Interviewer: Which residue stands out at this site?

Designer: A glutamate on a helix of the target, a thermonuclease family protein from Alphaproteobacteria. Both chains of the starting antibody Fv reach it. All structures and binding outcomes here are computed predictions, not laboratory measurements.

Interviewer: The target sequence is: MTRHLPFLALAACTPAPPAMAQAEPLADCRITDGDTIRCGDERIRLLGIDAPELPGHCRQGRDCVEGDPYASTETLRRAMQGRLTIARAGTDRYGRTLAVVYADGVNLSCAQIEAGQAEYVERWDNGGMVARDCPGVR

The starting design is: VH: EVKLVESGGGLVKLGGSLKLSCAASGFTFSKYSMSWVRQTPEKRLELVAAISFLMGRTYYPDTVKGLFTISRDNAKNTLYLQMSRLKSEDTALYYCTRILPKKGTGLGLDYWGQGTSVTVSS VL: DIVLTQSTSSLSASLGDRVTITCRASQDIANFLSWYQQRPDGTVKLLIYYASRLYSGVPSRFSGSGSGTDYSLTITNLEQEDIATYFCQQDYNNFLVTFGGGTKLEIK

In silico complex, binder last:
Amino acid sequence: MTRHLPFLALAACTPAPPAMAQAEPLADCRITDGDTIRCGDERIRLLGIDAPELPGHCRQGRDCVEGDPYASTETLRRAMQGRLTIARAGTDRYGRTLAVVYADGVNLSCAQIEAGQAEYVERWDNGGMVARDCPGVR
Amino acid sequence: EVKLVESGGGLVKLGGSLKLSCAASGFTFSKYSMSWVRQTPEKRLELVAAISFLMGRTYYPDTVKGLFTISRDNAKNTLYLQMSRLKSEDTALYYCTRILPKKGTGLGLDYWGQGTSVTVSS
Amino acid sequence: DIVLTQSTSSLSASLGDRVTITCRASQDIANFLSWYQQRPDGTVKLLIYYASRLYSGVPSRFSGSGSGTDYSLTITNLEQEDIATYFCQQDYNNFLVTFGGGTKLEIK
């Protein structure tokens, strides 16, 4: 069900292609924390968000996101129910895939922000893929 | 000071329609998810509808799905509830509520209005 | 649907008492539970969220506890202004919240 929206002419509301239209099926996923999952051998970092860190994972001097990491993780687990698809947007220097993941068409980065379980980080939103799906993050 | 002021309640006949409004002030309305919660004559609290601030998604329990519509106008700082085909069990006090945006801690309803009364009569 | 049961619908206590109000969920809700106070005049206030987190401005004599399916609200040193009905509420499915039936607290 992937379909590109054509860029046909200059118009007031020319849509960019949605990341979901280029998304591929994703399966066999486990959750690491509120912004990271593993699907098979692929470690996936949800694009454009930062979630509360598990105990011992927030280094002194880093501005870590406030909140309960276990609540953030559980919220993601529940949002991931349904058919998962992924639109990949790069790889970080640790080998994690940077991507938007959809569950039944819902952008999981947007869902985590909306639930208050992660912060939007604009500099991590490759190509503006998260902000396109949920523009109010700014 | 956060304020939520409901209006539009009243007496309505079975099968009728009514639109409730909630005027919000004292906070950045567009940054908060909002909901309608009703209290029945038996004093039970029931979610009627919610609308998310970010994706504008709407949520309804099965009891009102297809009958009620929540909407918001961020330019007017106003939340709405359109009710249709009203039944006697829709008689209740309808509260406008703000959904707590606290990170990592779930979704509490941190501010409630005083409510607007809806009575559905035969 | 996730059903919340407050087994005690009405409770009487004396000033200065310690009271505990319980809420049981029909499934594990992973601490996604809040407590509300509704005063006789209809005013509703959030007391506790995420099972045990005290909302800003709420007196410390209120506390929440529990996990899984079983949760409690405890009020110590009961005061006259604590006359109210107390409701639990779950948000396990995010915005599709449900409420317990309420526990009315009266002072003897």

How do we name positions?

Designer: Numbering is sequential along each chain. Binder residues carry HC or LC, for heavy or light chain, and the rest belong to the target, like that glutamate, E114. Each trial is compared with the parent sequence, the best design so far.

Interviewer: The first trial is HC L54I+R57K. HC L54 lies against C110, I113, E114, C134, G136 and V137, its backbone hydrogen-bonding to E114, while HC R57 rests on V106. Does this give better affinity than the parent sequence has?

Designer: No, poorer predicted affinity. The isoleucine keeps I113, C134 and V137, but its backbone now bonds to G136, and the lysine leaves V106. Branching nearer the backbone may shift this CDR-H2 loop, though either substitution could be responsible.

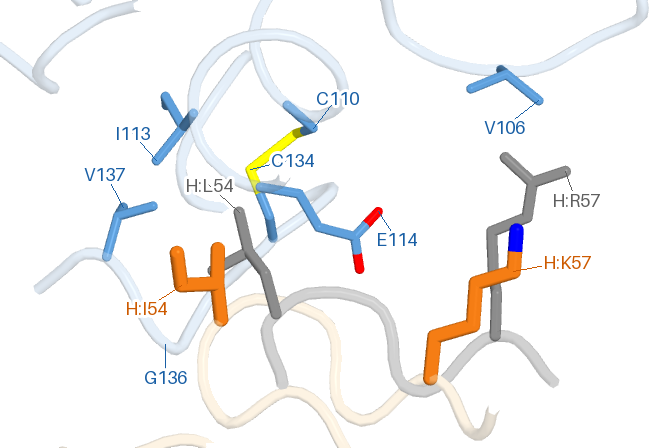
HC L54I+R57K near target V106, C110, I113, E114 and V137, with old side chains gray, new ones orange and target residues blue. Throughout, dashed lines are the polar contacts of just the one model drawn; the text goes by what most predictions agree on, which may be fewer bonds.

Interviewer: HC K102 grazes G116, and LC F32 covers A71 and E74. What's the binding verdict on HC K102T + LC F32E?

Designer: Unfavorable: weaker predicted binding. The threonine still only grazes G116. The glutamate forms a salt bridge with R78 but gives up the ring's packing, probably a poor exchange beside acidic E74.

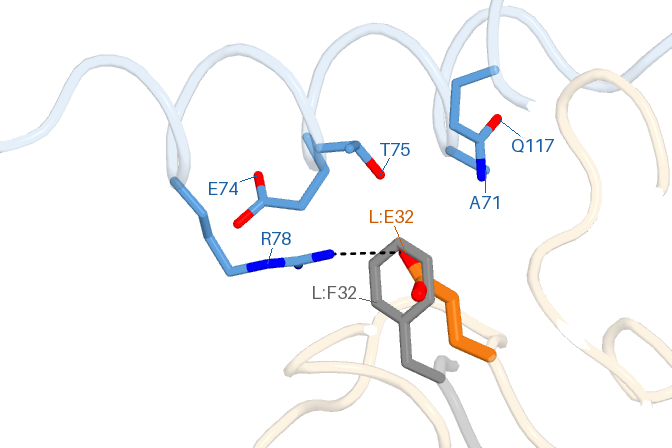
LC F32E with target A71, E74, T75 and R78.

Interviewer: LC Y50 sits against A71. Evaluate LC Y50D: better binder, worse binder, or equivalent?

Designer: A worse binder, as modelled. The aspartate makes no lasting contact. It is likely too short to cover A71, and nearby D68 may repel it.

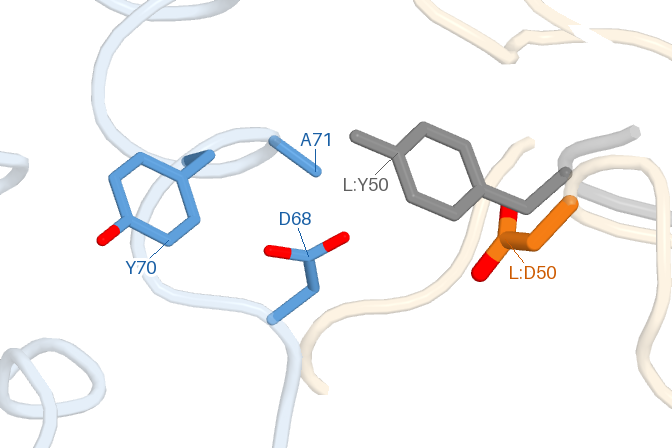
LC Y50D with target D68, Y70 and A71.

Interviewer: HC F53 touches E114, HC R57 touches V106, and the backbone of HC G104 hydrogen-bonds to G116 and Q117. Is the binder improved by HC F53R+R57F+G104N?

Designer: It appears not; predicted binding worsens greatly. No reliable bound structure emerges, so contacts cannot explain it. Glycine may permit a close backbone approach that asparagine hinders, but that is conjecture.

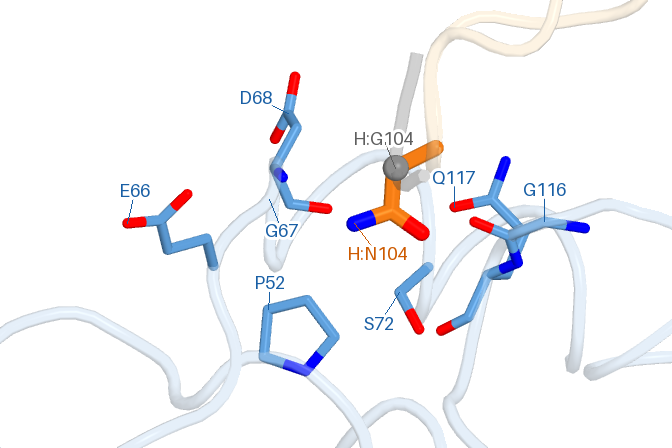
HC G104N with target E66, G67, D68, G116 and Q117.

Interviewer: HC P101 has no stable contact, HC T105 brushes Q117, and LC N94 brushes T75 and A115. Does HC P101V+T105S + LC N94F give better affinity?

Designer: Yes, better predicted affinity, and this becomes the parent sequence. The valine meets A115, the phenylalanine lies over E114 and A115, and the serine's backbone bonds to Q117. Burying A115's methyl group between nonpolar side chains plausibly helps, though the three substitutions cannot be credited separately.

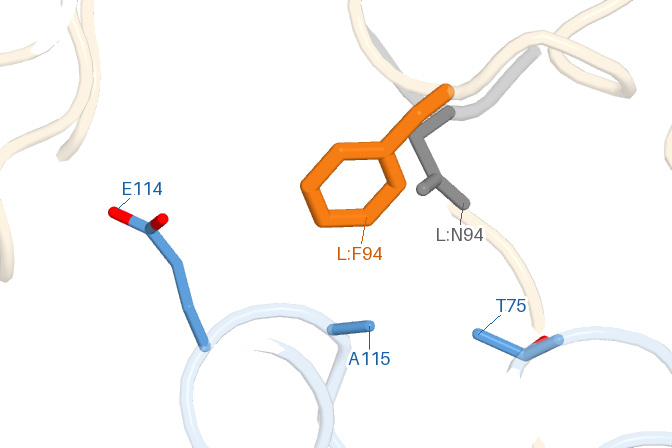
LC N94F with target T75, E114 and A115.

Interviewer: LC A51 and LC S52 make no consistent target contact. What's the verdict on LC A51S+S52K?

Designer: Indifferent: no real change in predicted binding, so the parent sequence stays. Neither new side chain engages the target, which probably explains it.

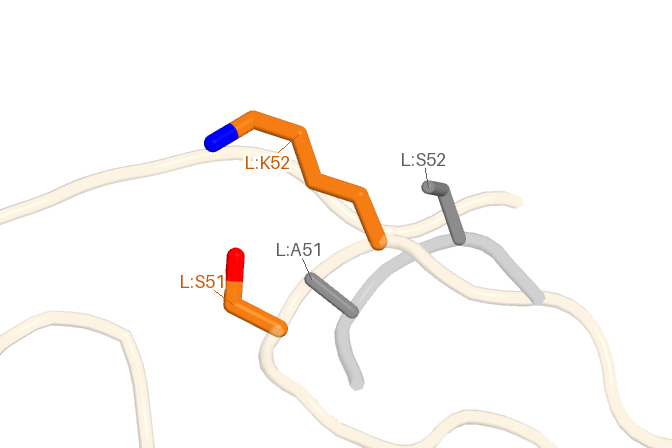
LC A51S+S52K, with no target residue close enough to draw.

Interviewer: HC L107 touched A115 initially but has no firm contact now, and LC A51 still has none. How do you evaluate HC L107R + LC A51S?

Designer: A better binder by prediction, and both substitutions carry forward. The arginine hydrogen-bonds to A115's backbone, while the serine stays clear. Since LC A51S was part of a neutral pair, the arginine is the likelier cause, its length bringing a donor within reach.

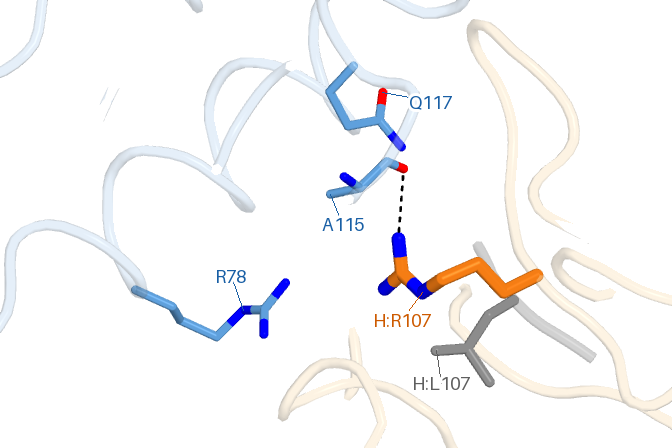
HC L107R with target R78, A115 and Q117.

Interviewer: HC S52 hydrogen-bonds to E114, LC Y50 now bonds to D68 as well as covering A71, and LC N93 skims R78. Is the binder improved by HC S52H + LC Y50H+N93R?

Designer: It appears not; expected binding falls sharply. The complex is too uncertain to read contacts from. Histidine might crowd E114, or arginine might repel R78, but neither is isolated.

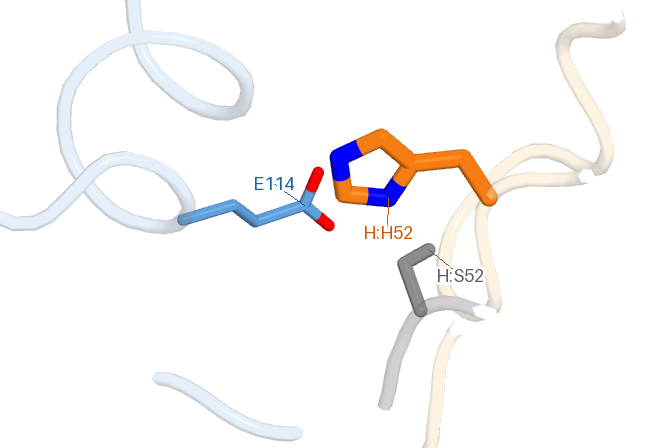
HC S52H with target E114.

Interviewer: HC V101 rests on A115. Does HC V101R give better affinity than the parent sequence has?

Designer: No, poorer computed affinity. The arginine loses A115 and finds no replacement, and LC F32 slips off A71. A compact nonpolar side chain seems to suit this spot better than a long charged one.

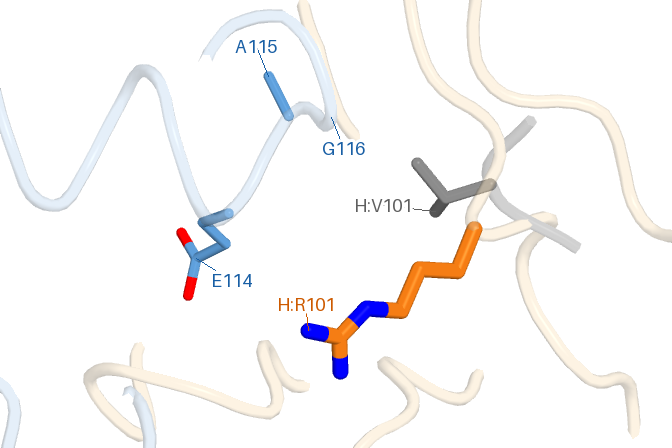
HC V101R with target E114, A115 and G116.

Interviewer: HC L100 has no persistent contact with the target. What's the binding verdict on HC L100Y?

Designer: Favorable: stronger predicted binding, making this the parent sequence. The tyrosine makes no steady contact either. However, HC S33 and the HC F53 backbone gain hydrogen bonds to E114, while the HC M55 backbone loses its own and HC R107 releases A115. The effect is presumably indirect, perhaps through repositioned loops.

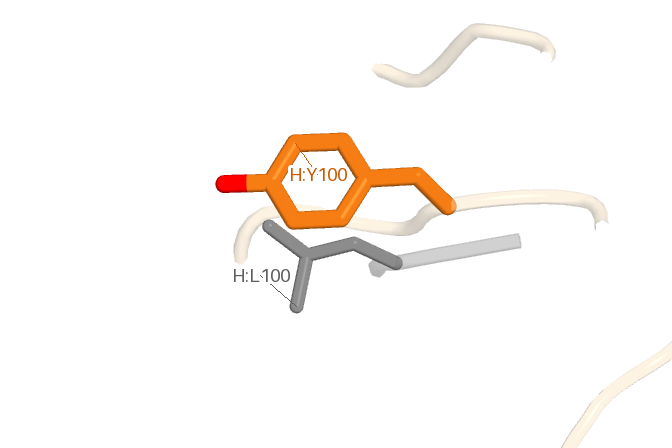
HC L100Y, with no target residue close enough to draw.

Interviewer: HC S33 bonds to E114, LC F32 covers A71 and E74, and LC N93 now leans on R78. Is HC S33T + LC F32M+N93S better, worse or equivalent?

Designer: A much worse binder in the prediction. The threonine loses E114, the methionine trades A71 for T75, and the serine hardly reaches R78. These mild-looking substitutions each disturb a contact, so the damage may be cumulative.

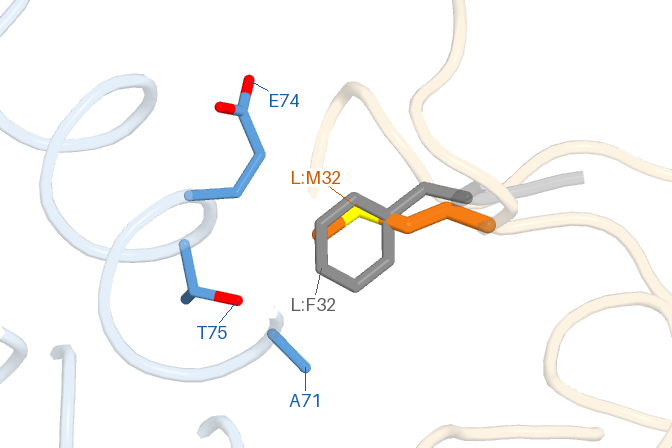
LC F32M with target A71, E74 and T75.

Interviewer: HC F53 packs against E114 and bonds to it through the backbone. HC R57 touches V106 and bonds to G105's backbone, and LC Y50 holds D68 and A71. Is the binder improved by HC F53Q+R57I + LC Y50F?

Designer: It appears not; modelled binding worsens. The glutamine keeps only the backbone bond. The isoleucine and phenylalanine still pack, but cannot bond to G105 and D68. HC K103 also loses its salt bridge with E119. Those lost polar links may together explain the drop.

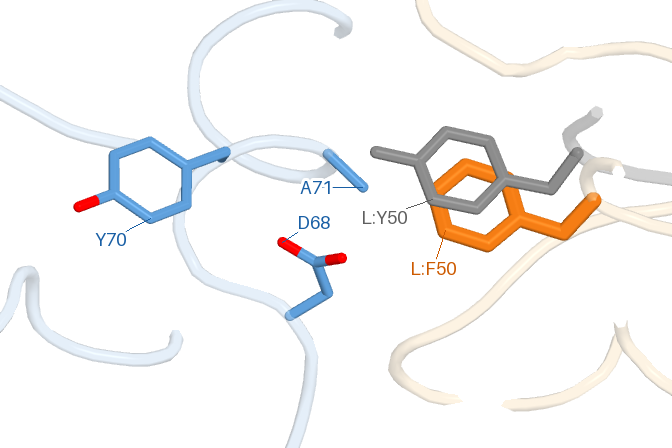
LC Y50F with target D68, Y70 and A71.

Interviewer: HC S105 bonds to Q117 through its backbone, LC Y50 holds D68 and A71, and LC N93 touches R78. Does HC S105D + LC Y50F+N93T give better affinity?

Designer: No, poorer predicted affinity. The Q117, A71 and R78 contacts survive, but the D68 hydrogen bond goes. The missing hydroxyl is again a suspect, although added negative charge near an acidic surface could also hurt.

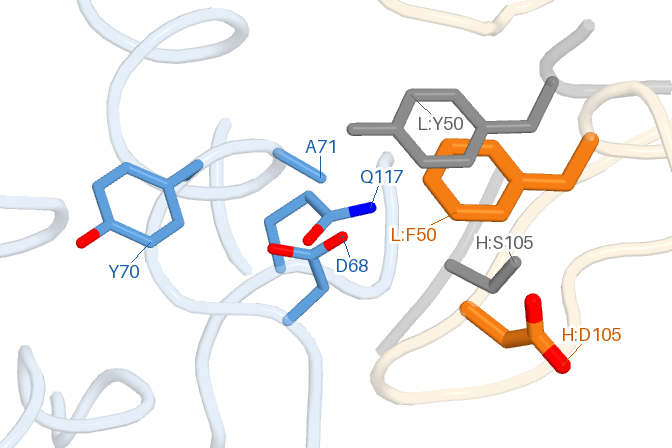
LC Y50F + HC S105D with target D68, Y70, A71 and Q117.

Interviewer: LC F32 still covers A71 and E74. What's the verdict on LC F32Y?

Designer: Unfavorable: much weaker predicted binding. The tyrosine stays on E74 and hydrogen-bonds to T75 and A71's backbone. Yet HC R107 loses the bond it now has to T75, and HC S33 and LC F94 lose E114. Accommodating the hydroxyl may displace the binder, costing more than the new bonds repay.

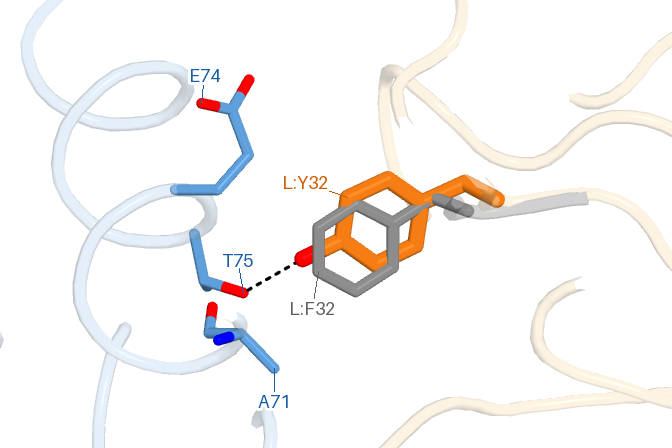
LC F32Y with target A71, E74 and T75.

Interviewer: Which design is best overall?

Designer: The one with HC L100Y+P101V+T105S+L107R + LC A51S+N94F. It is predicted to bind far better than the start, with a confidently modelled interface.

Its sequence is: VH: EVKLVESGGGLVKLGGSLKLSCAASGFTFSKYSMSWVRQTPEKRLELVAAISFLMGRTYYPDTVKGLFTISRDNAKNTLYLQMSRLKSEDTALYYCTRIYVKKGSGRGLDYWGQGTSVTVSS VL: DIVLTQSTSSLSASLGDRVTITCRASQDIANFLSWYQQRPDGTVKLLIYYSSRLYSGVPSRFSGSGSGTDYSLTITNLEQEDIATYFCQQDYNFFLVTFGGGTKLEIK

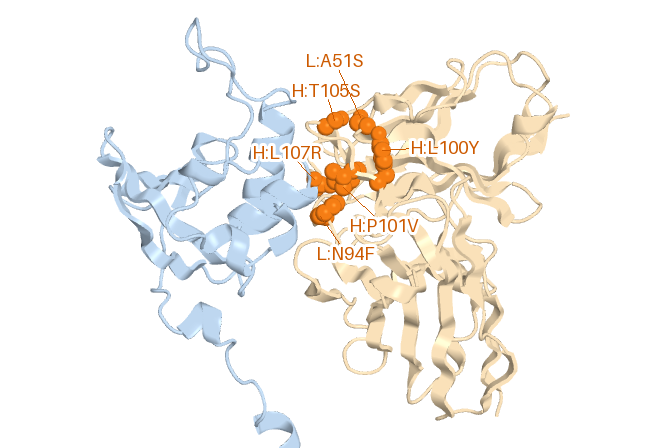
The whole final complex, with the target pale blue, the binder pale orange and side chains that differ from the start as orange spheres.

Interviewer: What does this target want from a binder?

Designer: The predictions favor surrounding E114 with hydrogen bonds, from small hydroxyl side chains at HC S33 and HC S52 and from the CDR-H2 backbone, and with rings at HC F53, LC F94 and LC F95. Nonpolar HC L54 and HC M55 cover the patch around C110, I113 and V137, while HC V101 and LC F94 cover A115.

They also favor long basic side chains at HC R57, HC K103 and HC R107, reaching G105, E119 and T75, and small HC G104 and HC S105, whose backbones meet G116 and Q117. Tyrosine at HC 100 appears to help indirectly. Over A71, the preference is phenylalanine at LC 32 and tyrosine, bonding to D68, at LC 50.

They argue against acids near D68 and E74, arginine at HC 101 and a hydroxyl on LC F32, and less certainly against enlarging HC S33, HC S52 or HC G104.